Engineer: The target is an HTH hxlR-type domain-containing protein from Bacteroidota: MGMKKPIHTIETCNQSIGAVRDALYVLNGKWKLPLIVALSEGPKRFKEIQRALKDITPRVLSKELRELEQNEFVKREVFNTVPVSVIYELTEYSSCLDEVIESLRVFGMKHRERIIGVHHKDPEFALQDEEV

The starting design is a 75-residue minibinder: SPMSKEELLAEFKRKAREIMERLERLAEENGRSKSEMRDDAFEVMLLLAMDIYDQVGDEELLDDMFDAIEEILSQ

Folding the sequences together gives this model.
């Protein structure tokens, strides 16, 4: 199915800029998208998320989870066990980010190949082709 | 008047120590390892800290509460 040509007016351009800014505001920082990816594997406890992300401090992880909860991408479930159990998982709404994440992955791979791939043909690395 | 940052931190520490003592007793009663008990204690203390942070929004207090958690769990 072919893509329709967009209609470009001053109003539609302003709406697009605003929408992009809103998306960047919600997904800001280096941890939110990796955190969503980690939870796409299934519900996790706080320490499991921390291990999956490596290098993230508990302080930073706590705040990132709170922000994702506030924007309805993550939910926290508290189970009345002894002791209490806390599980984080993606909401159904978070599925709206699947295409965004895939597009970012594809762009990241293309950009990396453009910058690193061109410079990777150093003669010293001729034997590295075995790392397929 | 509303509780000061110092009063909030002191109350948090008191409750965190109570949480630790209770979970130590449960671990002994149920044969749980110290490692399992410390993970459970961390999660309960974290819930308390984040509830306080949601109400106050003070970054320095949050840092102090995390420092307290680490101290209590190392004992």
């Amino acid at each position: 199915m072919g893509m329709k040509k967009p209609i470009h007016t001053i109003e539609t351009c302003n709406q697009s800029i605003g929408a992009v800014r809103d998306a960047l505001y919600v997904l800001n920082g280096k941890w939110k998208l990796p955190l969503i990816v980690a939870l796409s594997e299934g519900p996790k406890r706080f320490k499991e998320i921390q291990r999956a992300l490596k290098d993230i401090t508990p302080r930073v992880l706590s705040k990132e989870l709170r922000e994702l909860e506030q924007n309805e991408f993550v939910k926290r479930e508290v189970f009345n066990t002894v002791p209490v159990s806390v599980i984080y998982e993606l909401t159904e709404y978070s599925s709206c980010l699947d295409e965004v994440i895939e597009s970012l992955r594809v762009f990241g791979m293309k950009h990396r190949e453009r910058i690193i791939g061109v410079h990777h043909k150093d003669p010293e690395f001729a034997l590295q082709d075995e790392e397929v | 008047s509303p509780m000061s940052k110092e009063e909030l931190l002191a109350e948090f520490k008191r409750k965190a120590r109570e949480i630790m003592e209770r979970l130590e007793r449960l671990a002994e009663e149920n044969g749980r390892s110290k490692s399992e008990m410390r993970d459970d204690a961390f999660e309960v203390m974290l819930l308390l800290a984040m509830d306080i942070y949601d109400q106050v929004g003070d970054e320095e207090l949050l840092d102090d509460m995390f420092d307290a958690i680490e101290e209590i769990l190392s004992q």

What does the site look like?

Analyst: It is rich in positive charge, from target R45, K47, R51, R59, R66 and R76. Target F46, P58 and a stretch including V82, P83 and V86 offer nonpolar surface. The binder meets the site mainly with helices 2 and 3. Nothing here is measured; every structure and outcome is predicted.

Engineer: Judge the first step, E to K at binder position 43: does binding drop?

Analyst: Yes, it is predicted to drop. E43, on helix 2, forms a salt bridge with target R45, while the lysine variant cannot be placed reliably. Swapping attraction for repulsion is the likely cause. The starting design stays the parent.

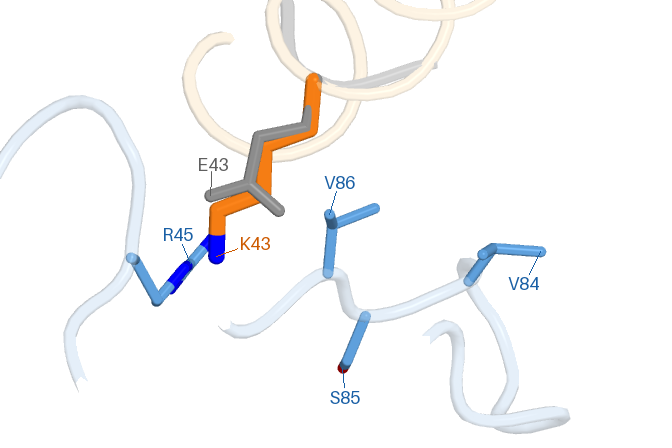
E to K at position 43, laid onto the parent's pose, with the old side chain gray, the new one orange, and target R45 and V84 to V86 blue. In every panel, a dashed line is a polar contact in that particular model; the text follows the consensus of the predictions, so the two can differ.

Engineer: Would the binder bind better or worse after E to Q at position 43?

Analyst: Neither, the prediction is similar. Glutamine trades the salt bridge for a hydrogen bond to target R45 and rests against target V86, which may make up for the missing charge. The parent stays.

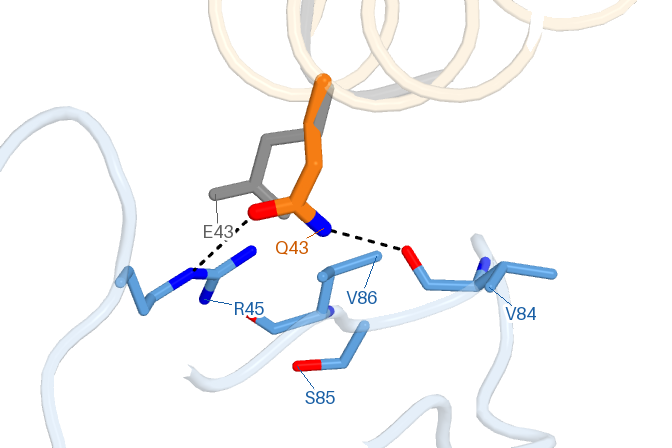
E to Q at position 43, with target R45 and V84 to V86.

Engineer: State how D to Y at position 63 alters the interaction.

Analyst: The predicted interaction is diminished, so D63 stays. From helix 3 it engages target R59 through a salt bridge, a backbone hydrogen bond and packing. With tyrosine, no dependable pose emerges, perhaps because a bulky neutral ring cannot replace that pairing.

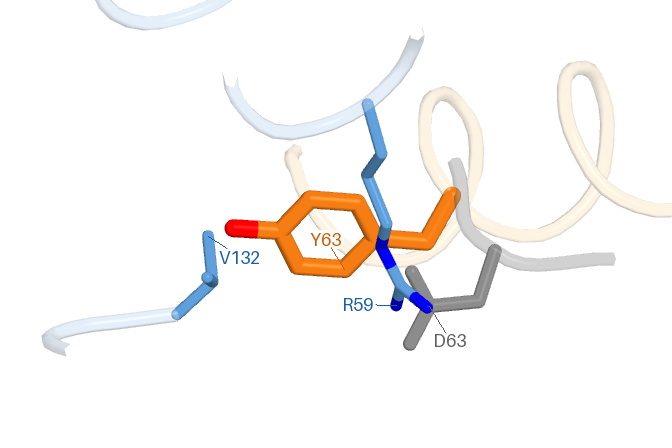
D to Y at position 63, with target R59 and V132.

Engineer: True or false: Y to R at position 53 weakens binding.

Analyst: False; predicted binding barely shifts. Y53, on helix 2, has no consistent contact. Arginine lies against target R66 despite their like charges, while binder E59 gains a salt bridge to that residue. These effects may cancel, and the change is not kept.

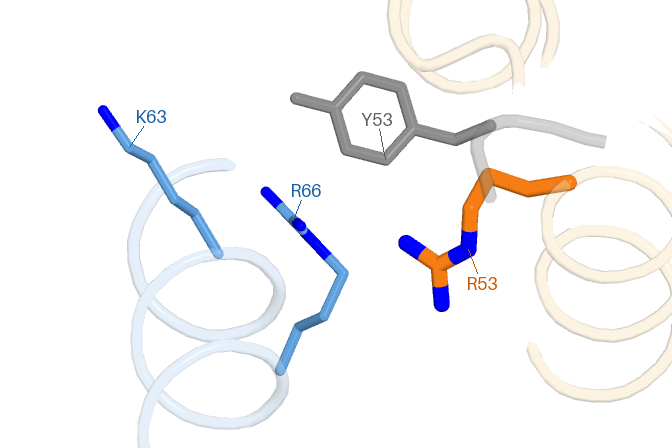
Y to R at position 53, with target K63 and R66.

Engineer: Could R to K at position 32 give a tighter hold?

Analyst: Yes, a tighter hold is predicted. This loop arginine has no lasting contact, lysine only grazes target P83, and binder D54 loses its salt bridge to target R66. The contacts do not explain the gain, but this variant becomes the parent.

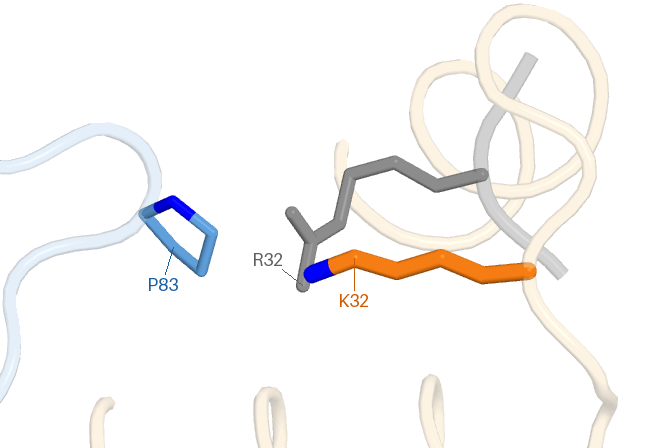
R to K at position 32, with target P83.

Engineer: Judge F to V at position 42: does binding drop?

Analyst: Yes, computed binding drops. F42, on helix 2, nestles against target F46, K47 and P58. Valine keeps none of those contacts, probably because it is too short. F42 stays.

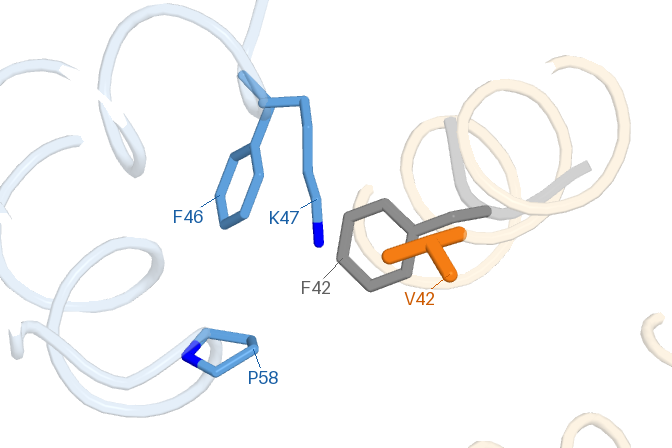
F to V at position 42, with target F46, K47 and P58.

Engineer: Would binding be better or worse after D to E at position 67?

Analyst: Neither, it is expected to be similar. On helix 3, the longer acid loses the salt bridge to target R59. Possibly in compensation, binder L62 now touches that arginine and binder D54 pairs again with target R66. The parent is unchanged.

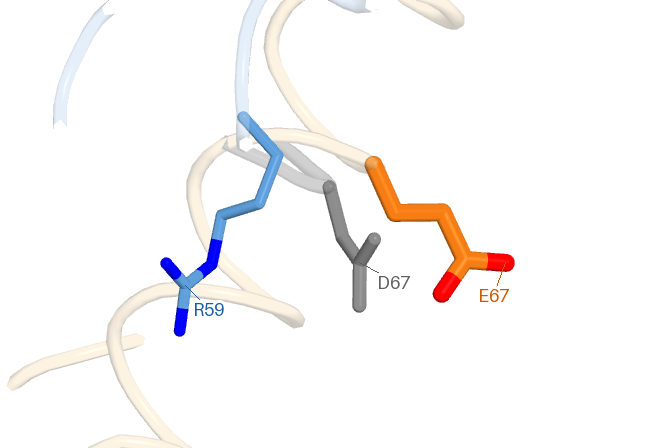
D to E at position 67, with target R59.

Engineer: How does E to R at position 43 alter the interaction?

Analyst: The modelled interaction is diminished. Glutamate lies against target R45 and pairs with its charge. With arginine, the binder adopts a different pose that leaves the new charge near target R76. As with lysine, repulsion seems likely, and the change is dropped.

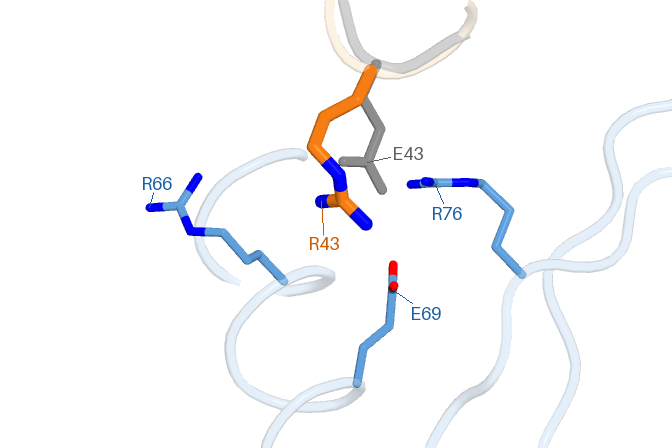
E to R at position 43, with the parent laid onto the new pose beside target R66, E69 and R76.

Engineer: True or false: E to L at position 59 makes a weaker binder.

Analyst: True, it is predicted to be weaker, so E59 stays. In this parent, the helix 3 glutamate only brushes target R66. Leucine makes no stable contact, and binder D54 regains its bridge to target R66. These contacts leave the loss unexplained.

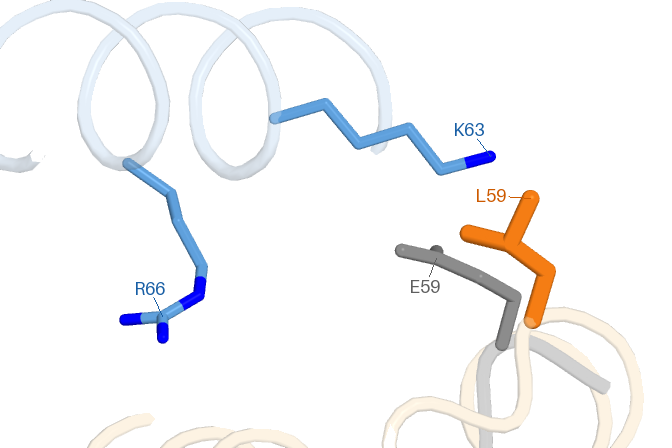
E to L at position 59, with target K63 and R66.

Engineer: Could M to E at position 50 tighten the hold?

Analyst: Yes, the predicted hold is far tighter. Methionine, on helix 2, leans on target R66. Glutamate instead forms a hydrogen bond to target S62 and a salt bridge with target R76, and the bridge from binder D54 to target R66 returns. A carboxylate appears to satisfy polar partners that methionine cannot. This is the new parent, with K32 retained.

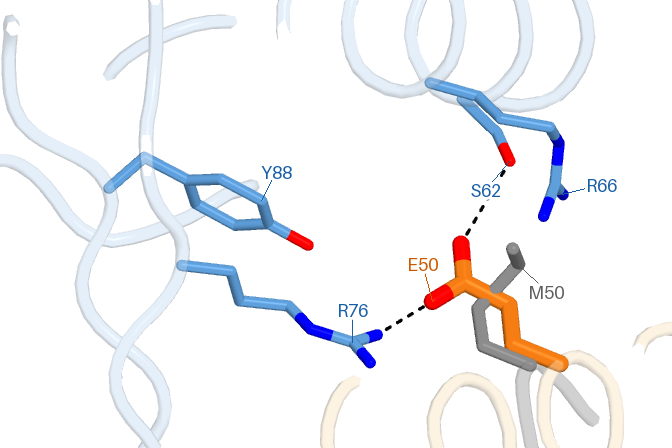
M to E at position 50, with target S62, R66, R76 and Y88.

Engineer: Judge F to I at position 42: does binding drop?

Analyst: Yes, it drops sharply in the prediction. Isoleucine still reaches target F46 but loses target K47 and P58, and binder D54 parts from target R66. Being hydrophobic is apparently not enough without the ring's reach. The parent stays.

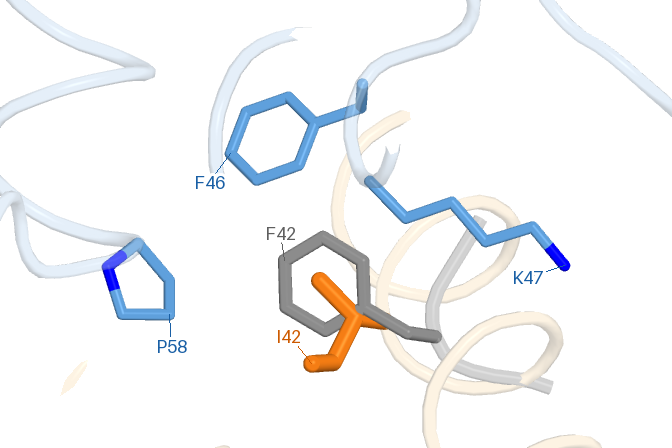
F to I at position 42, with target F46, K47 and P58.

Engineer: Would it bind better or worse after S to K at position 35?

Analyst: Neither, computed binding is similar. Serine, on helix 2, hardly meets target R51. Lysine brings a like charge close to it, but may be flexible enough to limit the cost. The change is not kept.

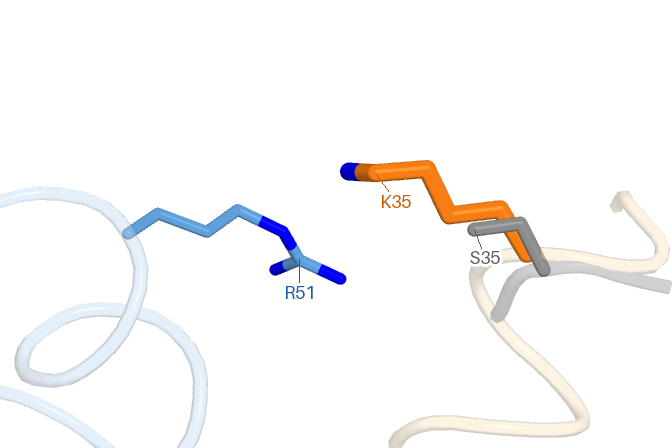
S to K at position 35, with target R51.

Engineer: State how L to Y at position 46 alters the interaction.

Analyst: It is predicted to be diminished. Tyrosine keeps leucine's contact from helix 2 to target F46 and adds a hydrogen bond to target Y88. Meanwhile, target R59 switches its salt bridge from binder D63 to D67. The larger ring may disturb the fit, though the contacts do not settle that. L46 stays.

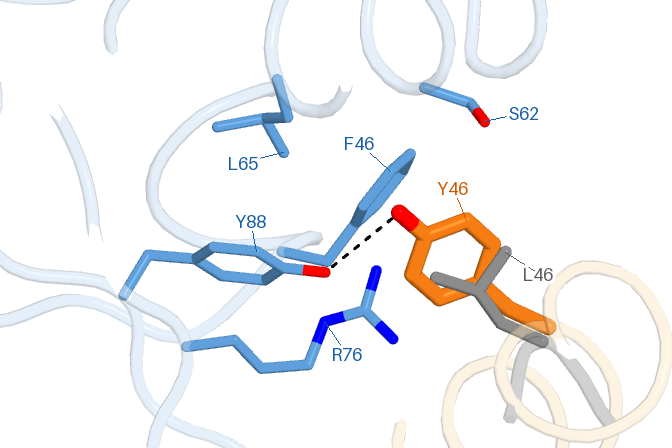
L to Y at position 46, with target F46, S62, L65, R76 and Y88.

Engineer: True or false: E to D at position 43 weakens binding.

Analyst: False, predicted binding becomes stronger. Aspartate keeps the salt bridge to target R45, while its packing moves from that arginine to target V86. Binder D39 also gains a backbone hydrogen bond to target R45. The shorter acid may let helix 2 sit closer. This variant becomes the parent.

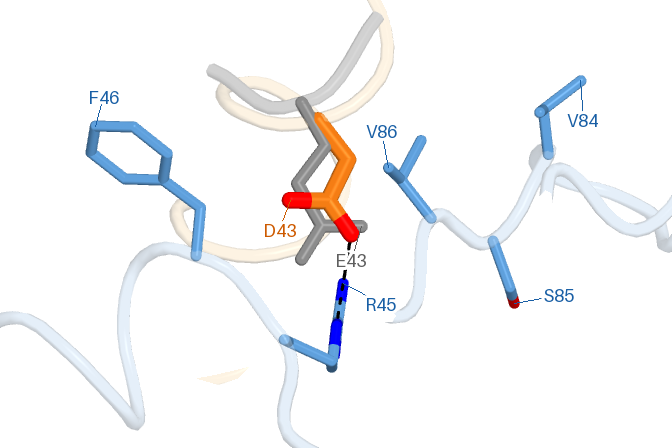
E to D at position 43, with target R45, F46 and V84 to V86.

Engineer: Could F to S at position 66 give a tighter hold?

Analyst: No, a looser hold is expected. F66, on helix 3, covers target P58, R59 and S62, and serine maintains none of that. Binder E70 now meets target P58, but binder L47 loses target V86. A small polar group probably cannot replace the ring's surface, and F66 stays.

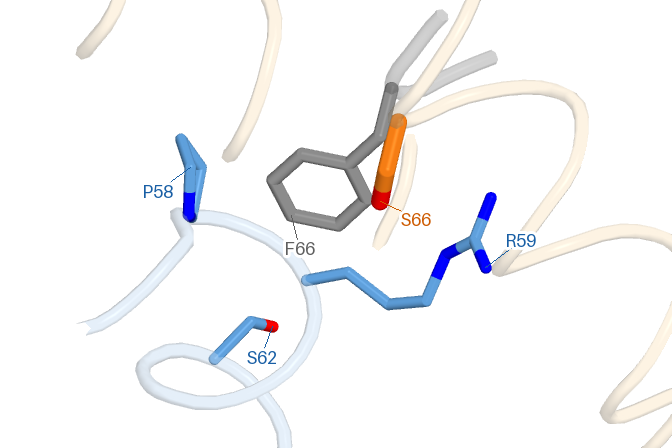
F to S at position 66, with target P58, R59 and S62.

Engineer: Judge F to Q at position 42: does binding drop?

Analyst: Yes, a large drop is predicted. Glutamine touches target F46 but gives up target K47 and P58, again suggesting that this patch needs a broad ring. The parent stays.

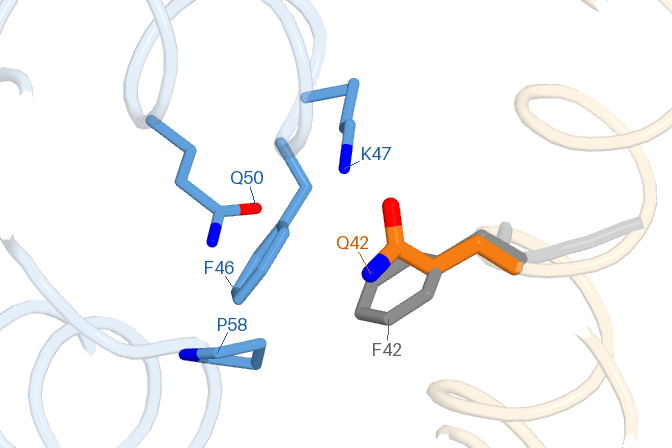
F to Q at position 42, with target F46, K47, Q50 and P58.

Engineer: Which design is best overall?

Analyst: The one combining R to K at position 32, M to E at position 50 and E to D at position 43. It is predicted to bind far better than the start, with a confidently modelled interface. Its sequence is: SPMSKEELLAEFKRKAREIMERLERLAEENGKSKSEMRDDAFDVMLLLAEDIYDQVGDEELLDDMFDAIEEILSQ

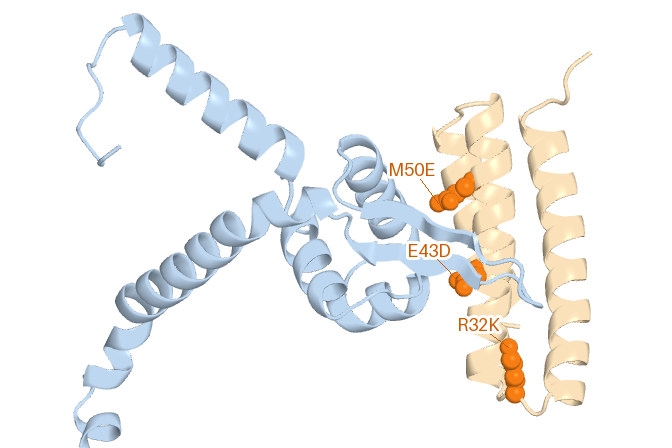
The whole final complex, with the target pale blue, the binder pale orange and the changed side chains as orange spheres.

Engineer: What does this target want from a binder?

Analyst: The predictions favor well-placed acids facing its arginines. Binder E50, the largest gain, pairs with target R76 and S62, D43 with target R45, and D63 with target R59. At position 43, aspartate is preferred and glutamine roughly matches glutamate. Lysine is favored over arginine at position 32, for unclear reasons.

They also favor phenylalanine at binder positions 42 and 66, both against target P58, and leucine over tyrosine at position 46. Binder L23, L26 and L47 cover the target's valine and proline stretch, and binder D39 and D40 add salt bridges, though no step tests these.

The predictions argue against a positive charge at position 43, smaller side chains in place of either ring, and trading the acids at 59 and 63 for leucine and tyrosine, respectively. Positive charge at 35 or 53 is tolerated but brings no predicted benefit.